Side-chain preferences of a nanobody against Imm1

The surface that this nanobody covers on Imm1, an immunity protein from Erythrobacter, consists mostly of strands and loops, with hydrophobic patches among acidic side chains, and includes the C-terminal tail. All structures and binding effects here are computed rather than measured, and may be mistaken.

Target sequence: MSGFHSTLLLGGRPIDAVALREAIVAGSCRELQPGDYGTLQFADNGGERRTLMIEAIGGHGFSLAYDIYSQQQPMANSMWYSQGKEHAEGWLESDAEATVPASSLVSGEEAVRAIAEFLNCPVAAPASLAWTDSNNLEWPEVF

Starting nanobody: DVQLQASGGGSVQAGGSLRLSCVASQNVYLFYYMGWYRQVPGSQRERVALIQGNKDIVAGSVEGRFTISRDNAKNSIYLQMNNLKPEDSAVYYCRALGPMGYWGQGTQVTVSS

In silico complex, binder last:
């Protein structure tokens, strides 16, 4: 698991990227549940980074963000939110006090599938979800 | 383990400006969800500003006066505070949002009339 780092918390406990991938391969990784959240990041030696951010919104679901950072091609730098509900408007506060689009909520099953896809191929956004460029969203200016 | 170092506090007259800095220790991880909080003795910490990617959100009490920014090359975030008021006097803390709740040491801001 070279180049991966995890701050992901599952069931109140940190899990590193190696342990997480082993659980997924073994078929023992359950869907995400309330209280599961954190970040997975891939970085190579060429200044490329891909980050999957997972925010929990109480018992309502999860908001995922996929960040693209390129040192060599900074015009490609972008952040994308998962697209779950077609008609949801507005913004929510996550359990960790982040502000996330209400439209970004996905299930714990969708979230763990996206995690598995990210660990398998971090240079592509998880293909099981649709994604919206954050720059195409109206962003709140005030809490 | 990430450590956050906040600096740039000090004393200033009302109407003045300060710029706070917060540098992450040594890691190559980019914290895309970061923020500034402040605390007056006897009160709870209050959220002042968040930066999430390249978007910033501020408390209504500081709208138009405070701006949060990020320099990914330096693993740093900043809080530019303009038109300071005595009510802005507090210890200011930076934070990286996440399960571990990483907090910086505070830096004192004192605004005199």
């Amino acid at each position: 698991m070279s180049g991966f780092h995890s701050t992901l918390l599952l069931g109140g406990r940190p899990i590193d990227a190696v342990a997480l991938r082993e659980a997924i391969v073994a078929g023992s990784c359950r869907e995400l549940q309330p209280g599961d959240y954190g970040t997975l990041q891939f970085a190579d030696n060429g200044g490329e980074r891909r980050t999957l951010m997972i925010e929990a919104i109480g018992g309502h679901g999860f908001s995922l963000a996929y960040d693209i950072y390129s040192q060599q091609q900074p015009m490609a730098n972008s952040m994308w939110y998962s697209q779950g509900k077609e008609h949801a408007e507005g913004w929510l506060e996550s359990d960790a006090e982040a502000t996330v689009p209400a439209s970004s909520l996905v299930s714990g099953e969708e979230a763990v599938r996206a995690i598995a896809e990210f660990l398998n191929c971090p240079v592509a956004a998880p293909a099981s979800l649709a994604w919206t460029d954050s720059n195409n969203l109206e962003w709140p200016e005030v809490f | 383990d990430v450590q956050l170092q906040a600096s740039g506090g000090g004393s200033v007259q009302a109407g003045g400006s300060l710029r706070l800095s917060c540098v992450a220790s040594q890691n190559v991880y980019l914290f895309y969800y970061m923020g500034w909080y402040r605390q007056v003795p006897g009160s709870q910490r209050e959220r002042v500003a968040l930066i999430q990617g390249n978007k910033d959100i501020v408390a209504g009490s500081v709208e138009g006066r405070f701006t949060i920014s990020r320099d990914n090359a330096k693993n740093s975030i900043y809080l530019q505070m303009n038109n300071l008021k005595p009510e802005d006097s507090a210890v200011y803390y930076c934070r990286a949002l996440g399960p571990m709740g990483y907090w910086g040491q505070g830096t004192q801001v004192t605004v005199s009339s």

Numbering is sequential along each chain and follows no antibody scheme. Each design makes replacements in the best binder so far, called the parent, and is compared with it.

The first design, R95N in CDR3, ranks about level with the parent. Arginine forms a salt bridge with target E97, whereas asparagine has no steady partner. Binder R47 and P99 now pack against that glutamate, perhaps compensating. The parent stays.

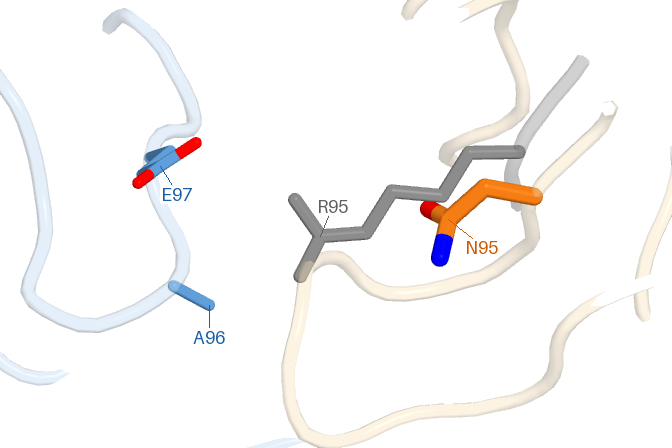
R95N beside target A96 and E97, with the old side chain gray, the new one orange and target residues blue. These views use one predicted model apiece and draw its polar contacts as dashes; a bond that most other predictions lack is treated as absent in the text.

Y32N in CDR1 with D56V in CDR2 is predicted to strengthen binding. Asparagine keeps the tyrosine's packing on target M53 and hydrogen bond to target D67. Position 56 only grazes the target either way, but valine removes a negative charge near target E141. Either replacement could be responsible, and both enter the new parent.

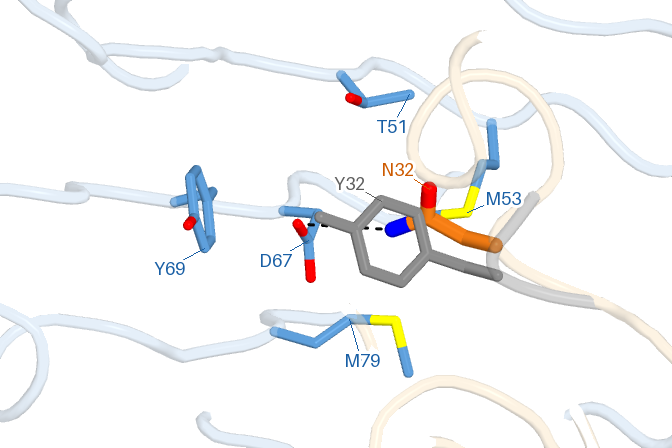
Y32N among target M53, D67 and M79.

Y29F in CDR1 leaves the ranking essentially unchanged and is not kept. The ring still rests on target R49, suggesting that the hydroxyl matters little, although a backbone hydrogen bond to target Q41 disappears.

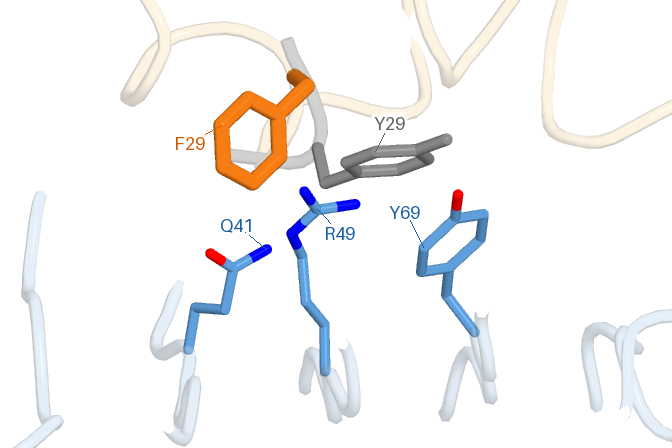
Y29F near target Q41 and R49.

Combining Y29S, I57W and L97M, one in each CDR, ranks far worse. The original side chains lie against target R49, the tail and A98, respectively. No reliable complex is predicted, so contacts cannot identify the cause.

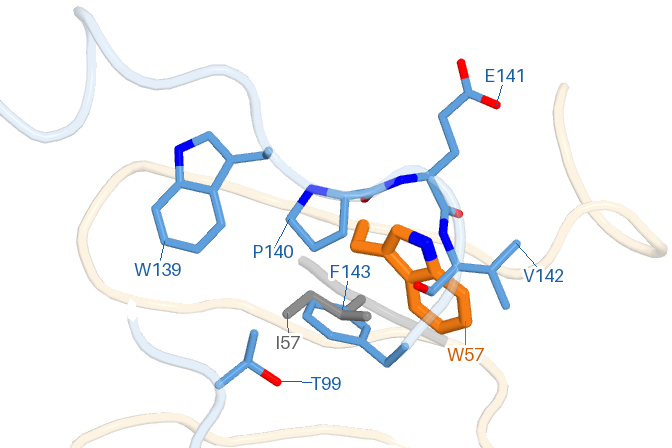
I57W with target T99 and W139 to F143.

N32E in CDR1 with G53D and I57N in CDR2 is predicted to weaken binding greatly, and the binder's placement becomes uncertain. Glutamate might repel target D67, the asparagine's former partner, while I57N removes hydrophobic surface facing target V142 and F143. These effects cannot be separated from that of G53D.

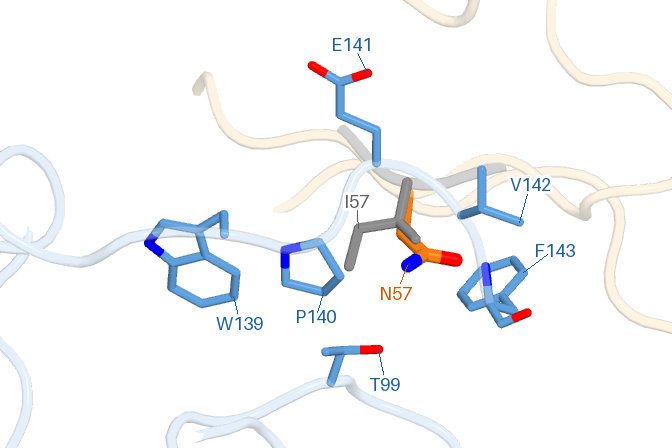
I57N laid onto the parent's pose, beside target T99, V142 and F143.

With Y33F in CDR1 and M100F in CDR3, the design ranks far worse and has no dependable pose. Phenylalanine lacks the hydroxyl with which binder Y33 can bond to target Y81, and a rigid ring may fit poorly where methionine meets target T7 and P14. Neither explanation is tested alone.

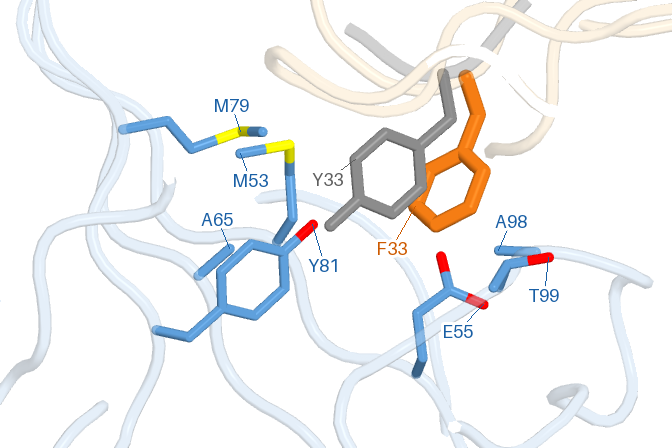
Y33F laid onto the parent's pose, among target M53, E55 and Y81.

G53T alone ranks worse. Threonine packs on target M79, which glycine hardly reaches, but binder N54 loses its hydrogen bond to target N135 and binder M100 leaves target P14. The CDR2 loop may depend on glycine's small size or backbone freedom.

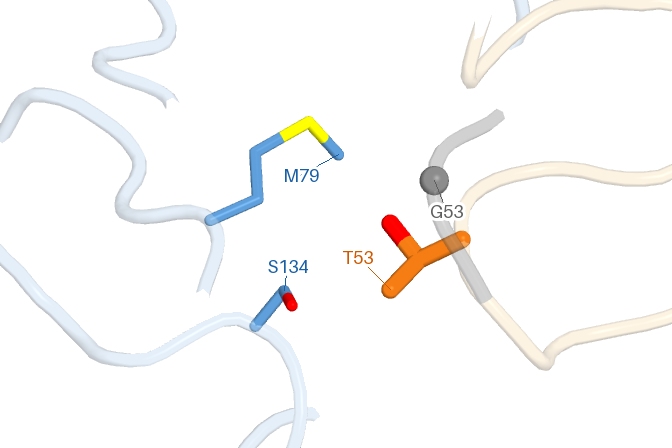
G53T near target M79 and S134.

Two lysines, Y33K and I57K, sharply weaken predicted binding. In a shifted pose, binder K33 forms a salt bridge with target E93 but abandons the tyrosine's site among target M53, E55 and Y81. Binder K57 retains only target F143, and binder N32 loses its contacts. Complementary charge apparently cannot make up for the lost fit.

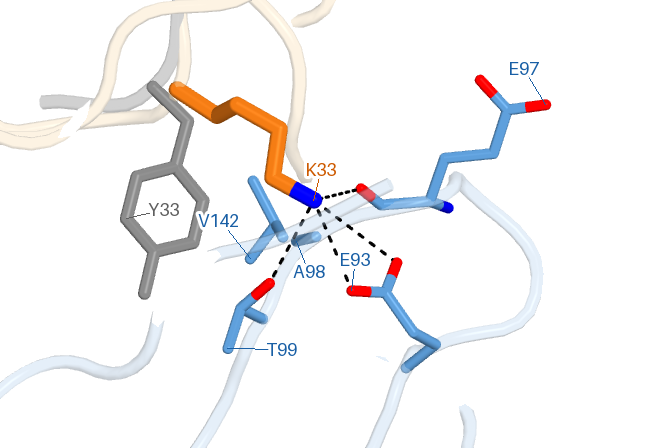
Y33K near target E93, E97 and T99, with the old binder laid onto the new pose.

N27S in CDR1 makes no clear difference to the ranking. Serine gains a hydrogen bond to target R49 where asparagine has no stable contact, but such a bond may merely replace one to water. The parent is retained.

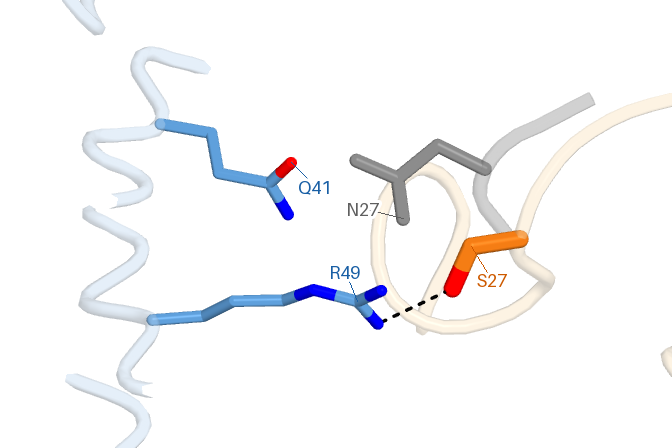
N27S beside target Q41 and R49.

The CDR1 replacements N27Q, Y29H and Y33I together rank far worse. The binder adopts a different pose, in which position 27 remains unengaged, histidine only brushes target R49, and isoleucine meets target W139 instead of the site around M53 and Y81. This again suggests, without isolating it, an anchoring role for binder Y33.

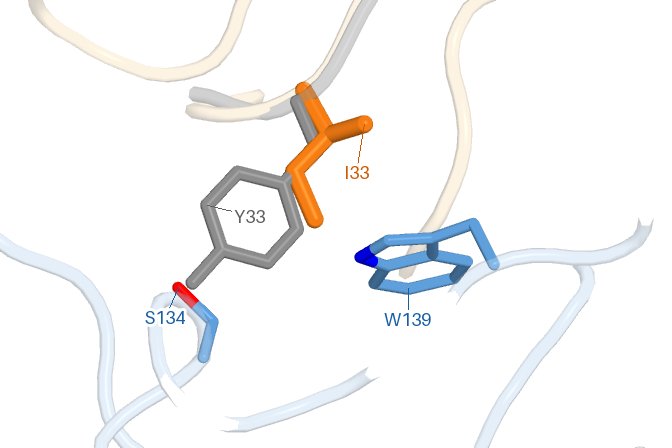
Y33I near target S134 and W139, with the old binder laid onto the new pose.

Pairing I57N with R95N is predicted to weaken binding substantially, and yields no trustworthy complex. The pair removes both the isoleucine against the target's tail and the arginine paired with target E97. Since R95N is tolerated in the starting design, suspicion falls on I57N or the combination.

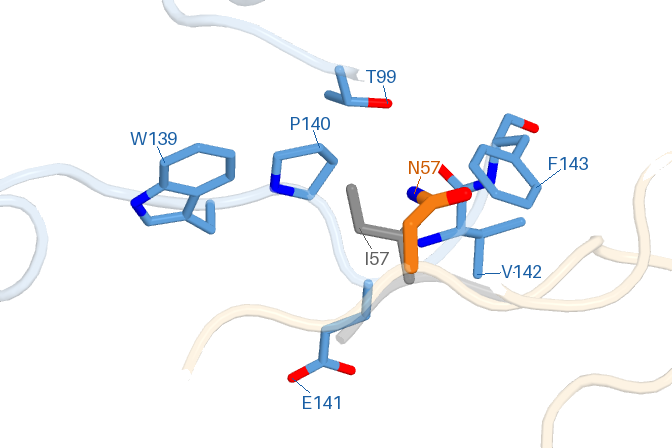
I57N superposed on the parent's pose, near target T99, V142 and F143.

Y29H with I57A ranks on a par with the parent, which stays. Histidine preserves contact with target Q41 and R49. Alanine gives up target T99 and V142 but keeps F143, which binder A59 and G60 now also engage, possibly offsetting the smaller side chain.

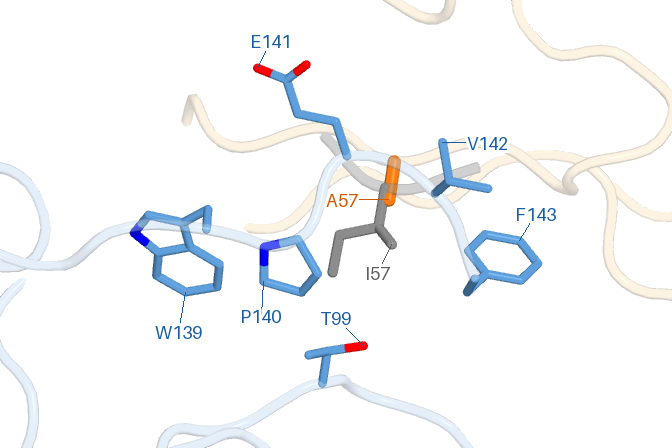
I57A beside target T99 and E141 to F143.

The single replacement Q52K in CDR2 ranks far worse. Glutamine packs on target A98 and T99 and hydrogen bonds to target Y81 and the T99 backbone. The lysine variant cannot be placed reliably, perhaps because this site needs a neutral amide that both donates and accepts hydrogen bonds.

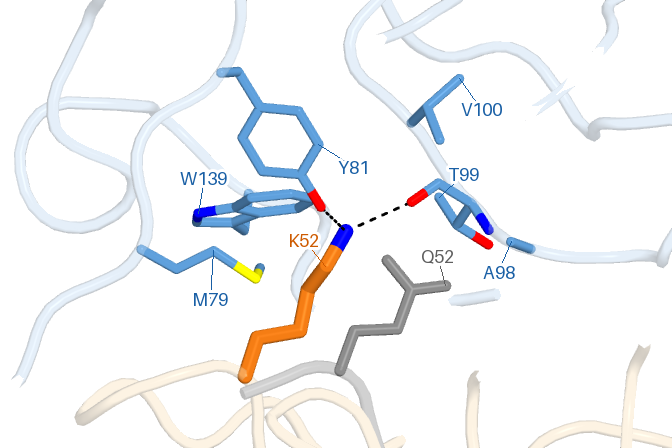
Q52K among target Y81, A98 and T99.

R95L brings a large drop in predicted binding and leaves the pose unresolved. Losing the salt bridge to target E97 seems insufficient as an explanation, because asparagine also loses it, albeit in an earlier parent. A branched hydrocarbon may be less acceptable than a polar group beside that carboxylate.

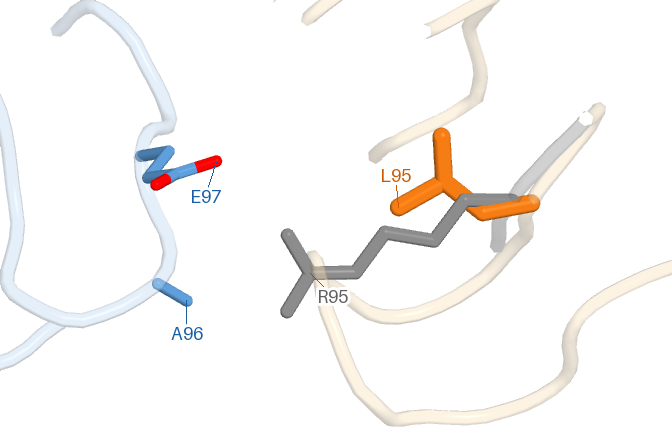
R95L laid onto the parent's pose, beside target A96 and E97.

P99G in CDR3 ranks better and becomes the parent. Proline packs on target L9, Y37 and G38, which glycine only skims, while binder Y29 gains contact with target H5 and binder N72 with target Y69. The local contacts do not explain the gain, though a more flexible loop may let the binder settle differently.

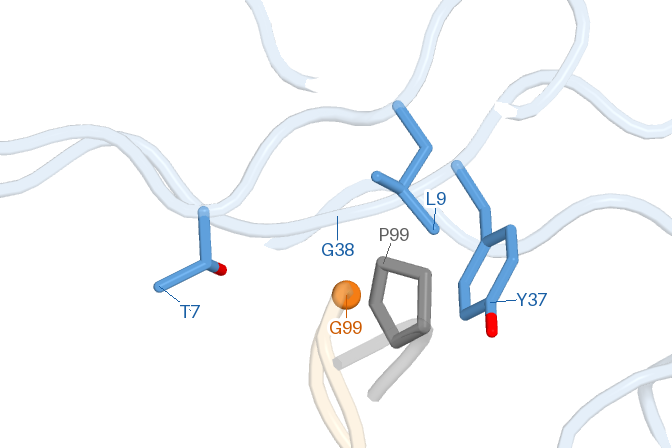
P99G near target T7, L9, Y37 and G38.

V28E, Y29F and L30F in CDR1 are together predicted to strengthen binding. Position 29 extends its packing from target H5 to T7, T39 and Q41. Binder F30 rests on target R49 and bonds through its backbone to target Q41, which leucine scarcely reaches, while binder E28 stays peripheral. Binder G98 also gains a backbone hydrogen bond to target T39. Y29F alone is neutral in an earlier parent, so credit belongs to the set, which is carried forward.

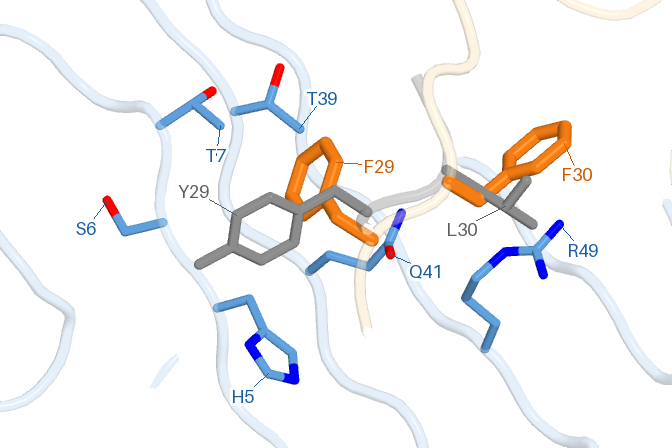
Y29F and L30F with target H5, T7, T39, Q41 and R49.

A design carrying F29Q, I57R and V58A ranks far worse. Glutamine keeps only target H5 of the ring's partners. Arginine adds hydrogen bonds to target T99 and P140, but position 58 loses its backbone bond to target E141, and binder G98 loses those to target T7 and T39. The new polar contacts seem not to repay these losses.

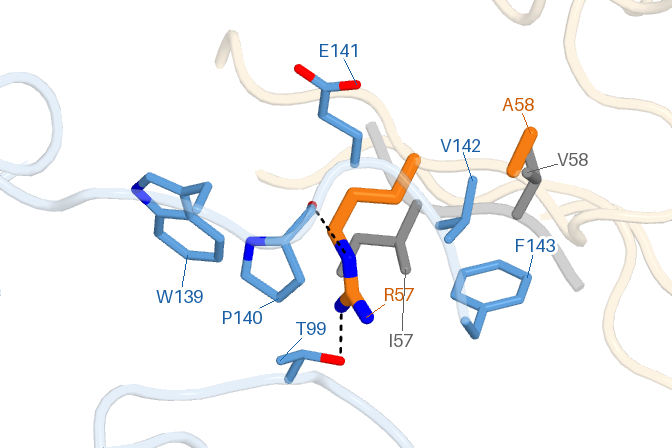
I57R and V58A along target T99 and W139 to F143.

The best design therefore carries V28E, Y29F, L30F, Y32N, D56V and P99G. It ranks far better than the start, and its interface is predicted with confidence.

Final nanobody: DVQLQASGGGSVQAGGSLRLSCVASQNEFFFNYMGWYRQVPGSQRERVALIQGNKVIVAGSVEGRFTISRDNAKNSIYLQMNNLKPEDSAVYYCRALGGMGYWGQGTQVTVSS

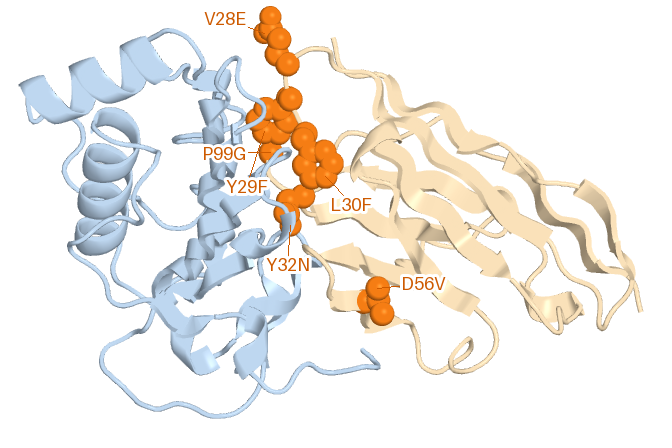
The final complex, with the target pale blue, the binder pale orange and side chains that differ from the start as orange spheres.

The predictions favor a binder whose Y33 and Q52 combine packing with hydrogen bonds to target Y81, supported by a neutral amide at position 32 facing target D67. Along the target's tail, they favor a modest nonpolar side chain at binder position 57 and backbone pairing through position 58. Binder R47 and R95 meet target E93 and E97, although a neutral polar residue can serve at 95. Aromatic rings at binder positions 29 and 30, introduced alongside E28, suit the surface around target Q41, and glycine is preferred at binder positions 53 and 99.

The predictions argue against lysine at binder position 52, threonine at 53 and leucine at 95. With less certainty, because the evidence comes from combined replacements, they also disfavor replacing binder Y33 or putting a bulky aromatic, polar or charged residue at 57.